The starting design was a 63-residue minibinder that laid its first and third helices against a largely helical face of its target, a putative Sigma-70 region 4 type 2 protein from Sporomusaceae.

Target sequence: MNQYCDDRQASTNEYTVEQITSIIKHYDELYSIVQVTAVNFDKIRSASAINTKEDILCTLVDVDQSIAILSPLQQKILNMLKSGHNSSEICLDLQLNTARLKYTMKRALVFITNYLNADKTAKVRNTGR

Starting design: SVSESAVIFFRFIVNQFFPELPKKVLEQFVKQFKREGFTREERIAVILKSLPEIEKYLEKANQ

This is the structural model for those sequences.
């Protein structure tokens, strides 16, 4: 019985870099959906739906906190991405070339993804005792 | 691309609210997001329409 995850199912849903990128690009949309669905979710009556709203809001807070620990340049890039700017607009505003933007943004998104996944694992371990 | 990002975004939301939804059914709802030129407001409206529809589907499936 040395390796098992029967109580957990082992199906831990880690974030992918693609998911984090999508959450950031659609940050305001996700926030709006969660705020509006409190009214529309009267038709979705499960307790899990109520907890899901809170979990999504917590995820958005965690994303904001993870951006805040990045380098100043990475913060500017991700905040522009979060505001809906495309790569050309970001390059123009920050005076970056496409290769520099792609490299810097990818490293930031990978860092955030790893940070959020590590936080989920720590929370699960602490609650498992 | 914006349409790829919107599809990933929609899947994320549905998986949070309805983790039990079969993948085949999820992809039927995803088809709504496979167009370009979606505005922010249009994406929000489609999501808010889709969530109750998915719940109704699951209620019938669990009869």
């Amino acid at each position: 019985m040395n390796q098992y995850c029967d109580d957990r199912q082992a199906s831990t849903n880690e974030y992918t870099v693609e998911q984090i990128t999508s959450i950031i690009k659609h940050y305001d949309e996700l926030y709006s959906i969660v705020q509006v669905t409190a009214v529309n979710f009267d038709k979705i009556r499960s307790a899990s739906a109520i907890n899901t709203k809170e979990d999504i809001l917590c995820t958005l807070v965690d994303v904001d906190q993870s951006i805040a620990i990045l380098s100043p340049l990475q913060q500017k890039i991700l905040n522009m991405l979060k505001s809906g700017h495309n790569s050309s607009e970001i390059c123009l505003d920050l005076q970056l070339n496409t290769a520099r933007l792609k490299y810097t943004m990818k490293r930031a998104l990978v860092f955030i993804t790893n940070y959020l996944n590590a936080d989920k694992t720590a929370k699960v371990r602490n609650t498992g005792r | 691309s914006v349409s790829e990002s919107a599809v990933i975004f929609f899947r994320f939301i549905v998986n949070q609210f309805f983790p039990e939804l079969p993948k085949k059914v999820l992809e039927q709802f995803v088809k709504q997001f496979k167009r370009e030129g979606f505005t922010r407001e249009e994406r929000i409206a489609v999501i808010l329409k889709s969530l109750p529809e998915i719940e109704k589907y699951l209620e019938k499936a669990n009869q």

On helix 1, Ile8, Phe9, Phe12, Ile13 and Phe17 formed a nonpolar ridge, while Ser5 and Gln16 supplied hydrogen bonds. Helix 3 brought Arg40 and Arg43 to the target's Glu29, and aliphatic side chains to its Ile33, Val36 and Phe41. All structures and outcomes here were computed, not measured.

## Design 1: I13V+R43M

The predicted outcome of I13V+R43M was a loss of affinity. Ile13 had rested on target Leu30, while Arg43 lay against target His26 and formed a salt bridge with Glu29. Valine is shorter and methionine uncharged, so either edit could have weakened the interface. No reliable pose emerged.

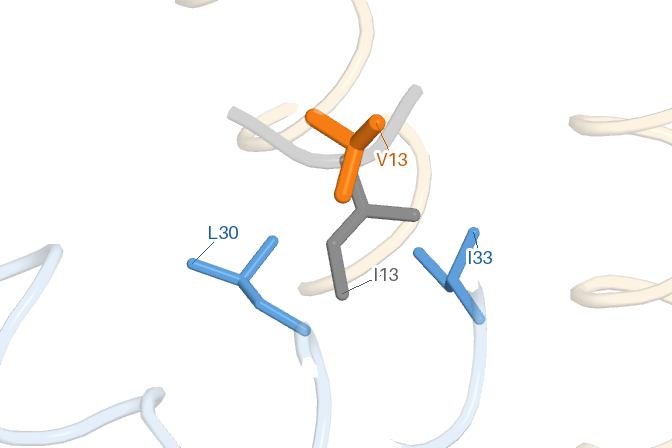
I13V near target Leu30 and Ile33, with the old side chain gray, the new one orange and target residues blue. The close-ups each come from a single predicted structure, whose polar contacts are dashed; a bond that most other predictions lack is treated as absent in the text.

## Design 2: F17R+L48K

In predicted binding, F17R+L48K was a step backward from the running best. Phe17 had nestled among target Phe41, Ala49, Thr52 and Ile56, and Leu48 against target Val36. The design could not be placed with confidence, plausibly because burying charges on mostly nonpolar surfaces is costly.

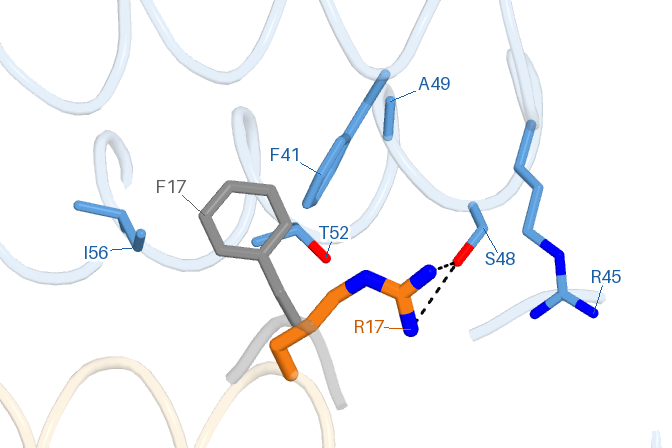
F17R with target Phe41, Ala49, Thr52 and Ile56.

## Design 3: S5H+E55M

Introduced into this binder, S5H+E55M impaired modelled binding. Ser5 had hydrogen-bonded to target Ser22 and His26, and Glu55 to the backbone of target Ile44. Histidine may have been too bulky, and methionine is a poor hydrogen-bonding partner, but the new geometry was uncertain.

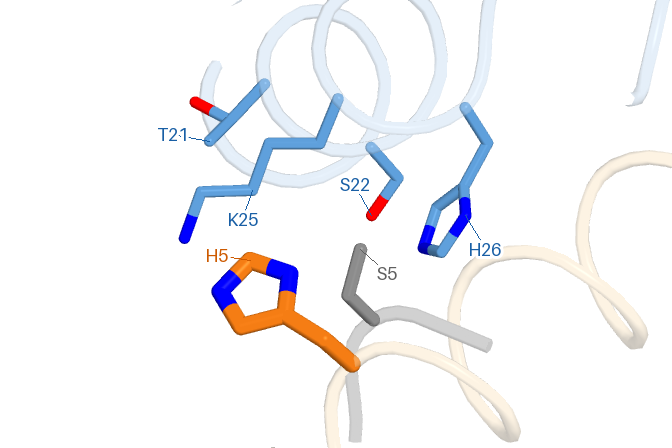
S5H beside target Ser22 and His26.

## Design 4: F18D

F18D, placed in the running best, shifted predicted binding unfavorably. Phe18, in a binder loop, had only grazed target Ile44. That contact hardly explained the loss, and the variant gave no dependable pose to examine.

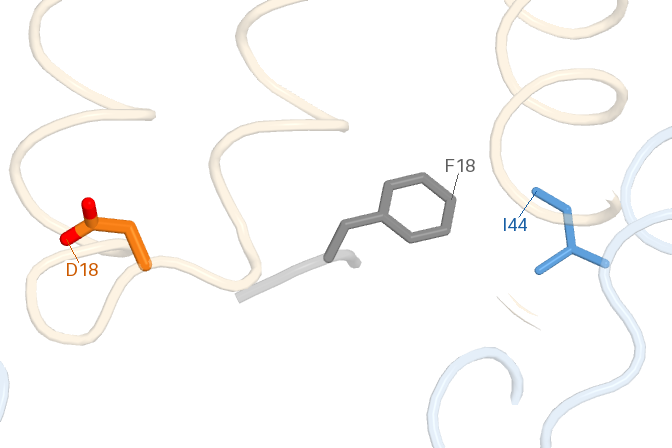
F18D laid onto the earlier design's pose, near target Ile44.

## Design 5: F17A+I47W

For F17A+I47W, the prediction was a loss of affinity. Alanine removed the ring that had met target Phe41, Ala49, Thr52 and Ile56, while tryptophan may have crowded the site where Ile47 met target Ile33. The binding mode was unresolved, and the start remained the running best.

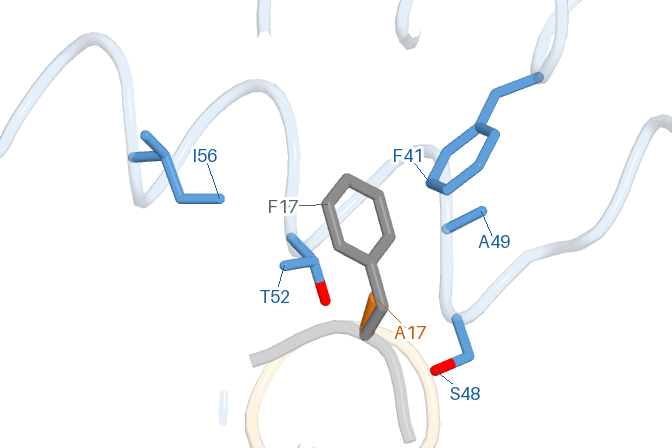
F17A facing target Phe41, Ala49, Thr52 and Ile56.

## Design 6: E55K

In computed binding, E55K was a large improvement over the running best and was carried forward. Glu55, on helix 3, had hydrogen-bonded to the backbone of target Ile44. Lys55 instead lay against that residue and bonded to the backbone of target Lys43 and Arg45, probably because its flexible chain could bring an amine to the carbonyls. Binder Phe17 also traded target Ile56 for Thr37, Arg45 and Ser46, while binder Ile44 and Leu51 lost some packing.

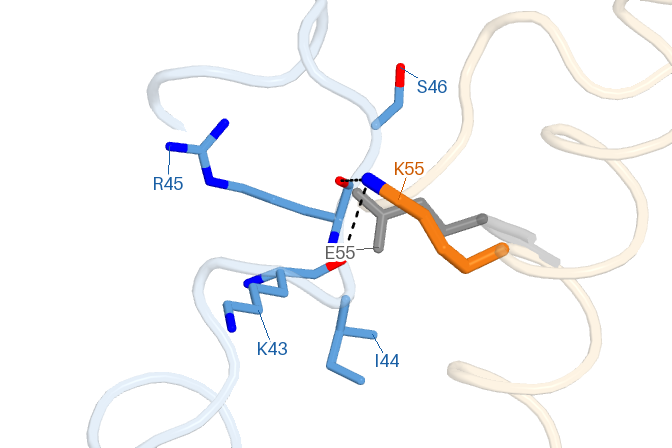
E55K alongside target Lys43, Ile44, Arg45 and Ser46.

## Design 7: F12W+P52K

Once introduced, F12W+P52K improved predicted binding, and both edits were kept. Phe12 had contacted target Ile23 and Leu30; the broader tryptophan also reached the target's Tyr15, Gln19 and Ile56. Binder Phe17 regained target Ile56 but released Arg45 and Ser46. Binder position 52 merely brushed the target before and after, making Trp12 the likelier contributor, though neither edit was tested alone.

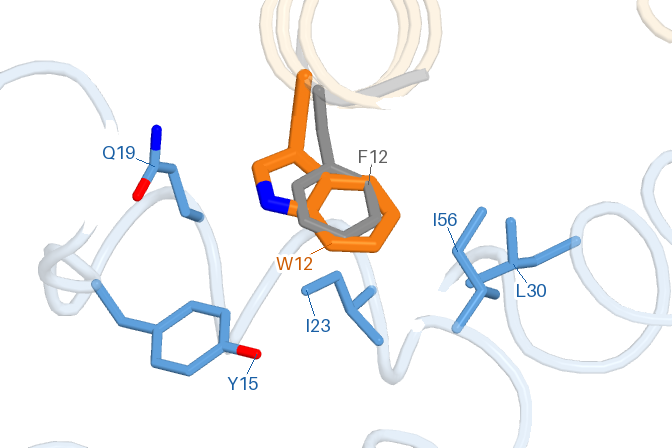
F12W among target Tyr15, Gln19, Ile23, Leu30 and Ile56.

## Design 8: I44K+K52T

Placed in the running best, I44K+K52T moved expected binding in the unfavorable direction. Binder Ile44 had leaned on target Glu29 and Ile33, whereas lysine only skimmed target Ser32 and Ile33, and the pose shifted. Binder position 52 stayed peripheral, so lost nonpolar packing was a plausible cause.

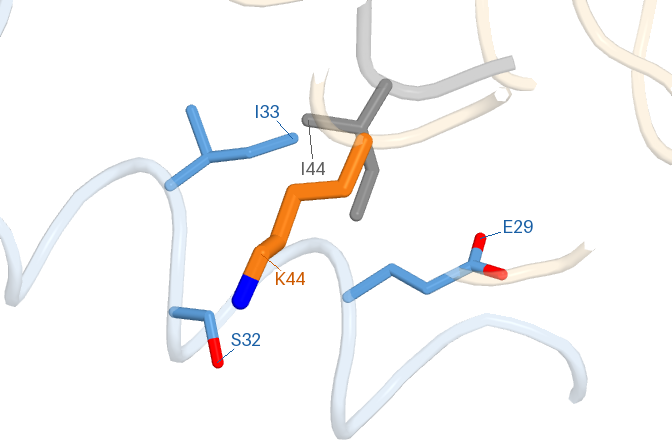
I44K near target Glu29, Ser32 and Ile33.

## Design 9: A6I+I8P

The computed outcome of A6I+I8P was a large loss of affinity. Ile6 met target His26 more fully than alanine had, but Pro8 kept only target Glu18, giving up Gln19 and Ser22. Proline lacks a backbone amide hydrogen and may also have distorted helix 1.

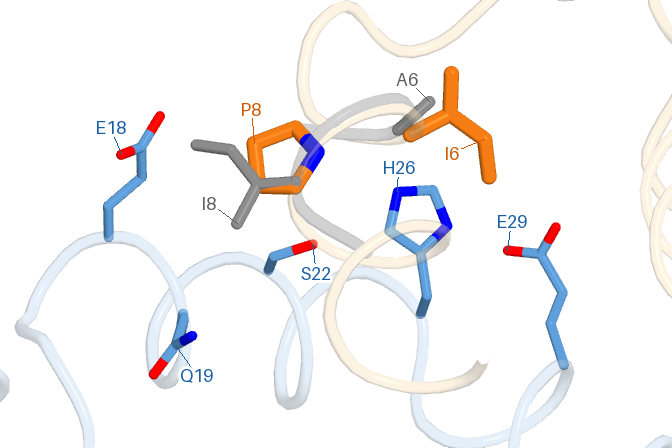
A6I+I8P with target Glu18, Gln19, Ser22 and His26.

## Design 10: I44V+L51M

In predicted binding, I44V+L51M was neither a clear gain nor a clear loss, and the running best stood. Val44 kept target Glu29 but lost Ile33, while Met51 settled on target Thr37, which leucine had scarcely reached. The effects may have cancelled, or both been small.

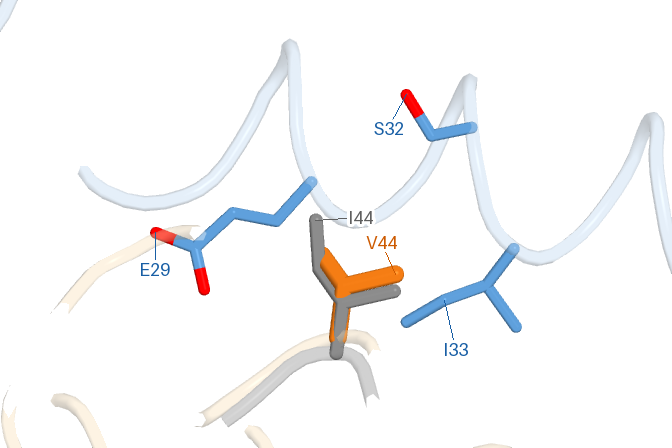
I44V beside target Glu29, Ser32 and Ile33.

## Design 11: I47M+L51F

In this binder, I47M+L51F impaired computed binding. Met47 retained isoleucine's contact with target Ile33, and Phe51 pressed on target Ile33 and Thr37, where leucine had made only glancing contact. The contacts did not account for the decline.

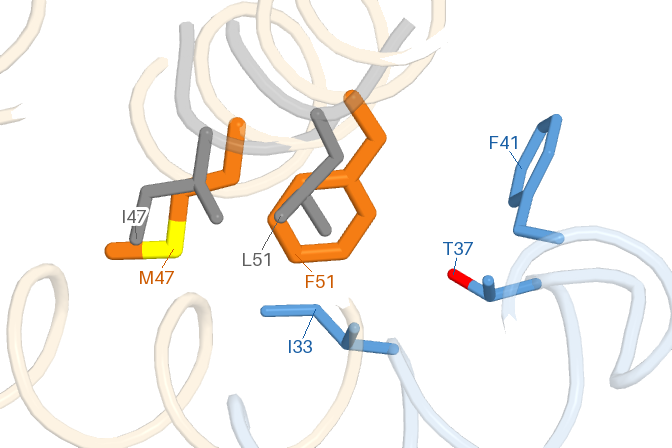
I47M+L51F with target Ile33, Thr37 and Phe41.

## Design 12: I8M+L48F

I8M+L48F, added to the running best, shifted predicted binding sharply for the worse. Met8 kept isoleucine's partners, while Phe48 held target Ile33 but lost Val36. Elsewhere, Trp12 lost target Tyr15, and Phe17 exchanged target Thr37 for Ile44, suggesting that the new shapes disturbed the wider fit.

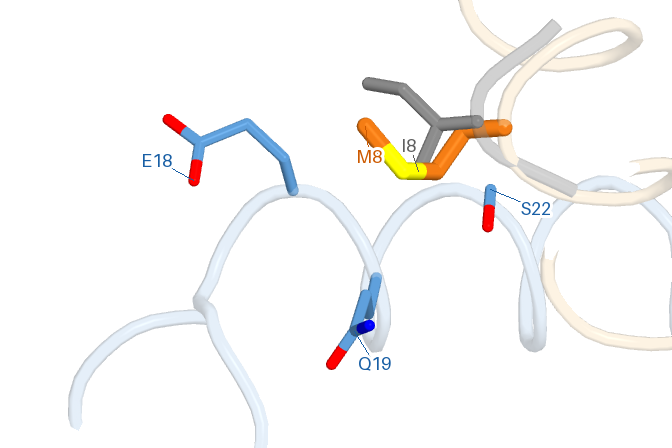
I8M against target Glu18, Gln19 and Ser22.

## Design 13: K23E+R40S

For K23E+R40S, the predicted outcome was a gain of affinity, and both edits were carried forward. Arg40 had formed a salt bridge with target Glu29; Ser40 stayed against that residue and hydrogen-bonded to it, perhaps at less cost in side-chain freedom. Position 23, on binder helix 2, had no lasting target contact either way, although a charge effect could not be excluded.

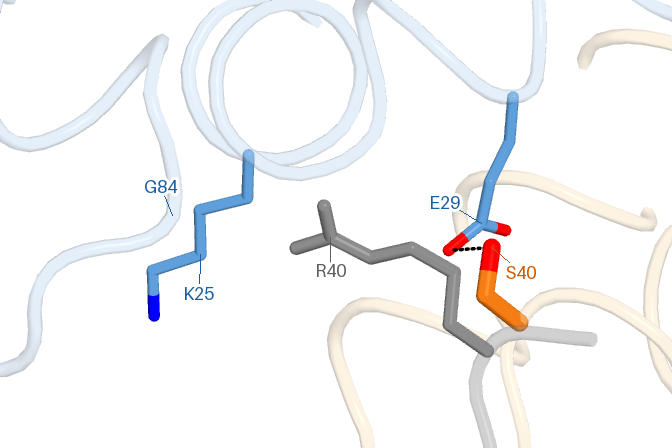
R40S near target Lys25, Glu29 and Gly84.

## Design 14: F17W

In modelled binding, F17W was about level with the running best and was not kept. Tryptophan preserved the contacts with target Thr52 and Ile56 and swapped Thr37 for Phe41. The site appeared to accept either aromatic ring.

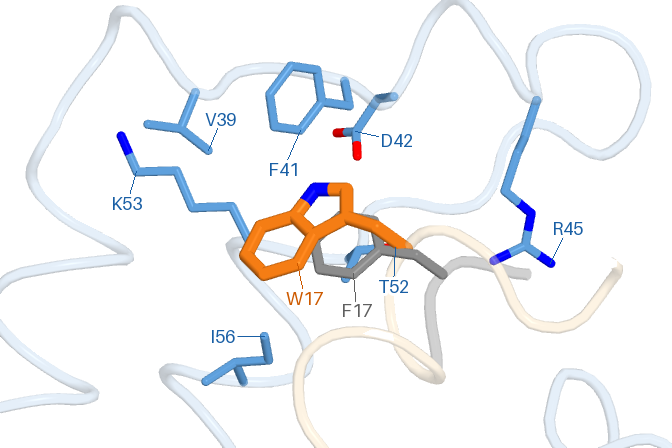
F17W among target Phe41, Thr52 and Ile56.

## Design 15: A6N+S40R

When introduced, A6N+S40R greatly impaired predicted binding. Asn6, like alanine, hardly reached target His26. The restored Arg40 lay against target Glu29 without serine's hydrogen bond. This fitted a preference for Ser40, but asparagine, a poorer helix former than alanine, may also have contributed.

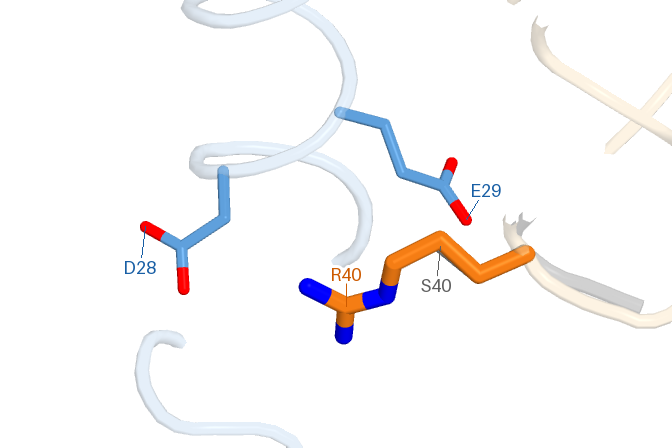
S40R beside target Asp28 and Glu29.

## Design 16: W12V+Q16T

Set into the running best, W12V+Q16T gave a large unfavorable shift in computed binding. Trp12 had spanned the target's Tyr15, Gln19, Ile23, Leu30 and Ile56, while Gln16 had hydrogen-bonded with target Thr52 and touched Ile56. The shorter, branched replacements probably could not reach as far, and no trustworthy pose was found.

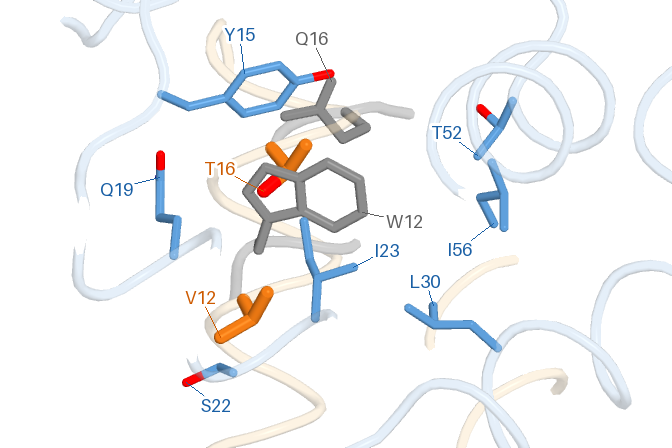
W12V+Q16T with target Tyr15, Gln19, Ile23, Leu30, Thr52 and Ile56.

## Design 17: F17L+R43F

The prediction for F17L+R43F was a large loss of affinity. Leu17 kept target Thr52 but lost Thr37 and Ile56. Phe43 lay on target His26 and Glu29 but could not form arginine's salt bridge, and binder Phe9 and Ser40 also parted from that glutamate. Either edit, or both, could have been responsible.

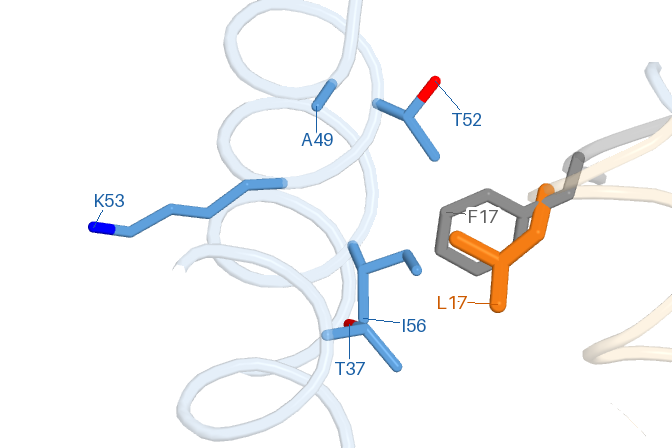
F17L facing target Thr37, Thr52 and Ile56.

## The overall best and what the target favored

Design 13, carrying F12W+K23E+R40S+P52K+E55K, was the overall best. Its predicted binding was far better than that of the start, and its interface was confidently modelled.

Final sequence: SVSESAVIFFRWIVNQFFPELPEKVLEQFVKQFKREGFTSEERIAVILKSLKEIKKYLEKANQ

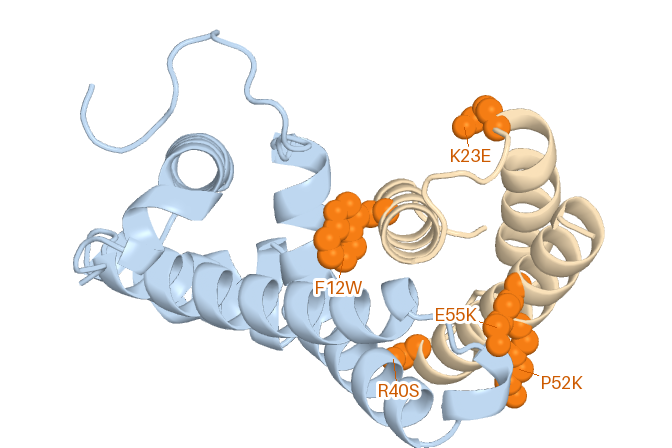
The final complex, with the target pale blue, the binder pale orange and side chains that differ from the start as orange spheres.

The predictions favored a nonpolar ridge of Ile8, Phe9, Trp12, Ile13 and an aromatic residue 17 on helix 1, supported by hydrogen bonds from Ser5 and Gln16. On helix 3, they favored aliphatic Ile44, Ile47 and Leu48 over the target's Ile33 and Val36, with a small polar Ser40 and a positive Arg43 engaging target Glu29. Lys55, which rested on target Ile44 in the final model, gave the only gain traced to a single edit.

They disfavored designs that put charge at nonpolar binder positions 17, 18, 44 or 48, shrank residues 12 or 17, placed proline in helix 1, or removed the Arg43 salt bridge. Designs with aromatic bulk at 47, 48 or 51 also fell behind. Most of these cautions rested on paired edits, so each position's share remained an inference.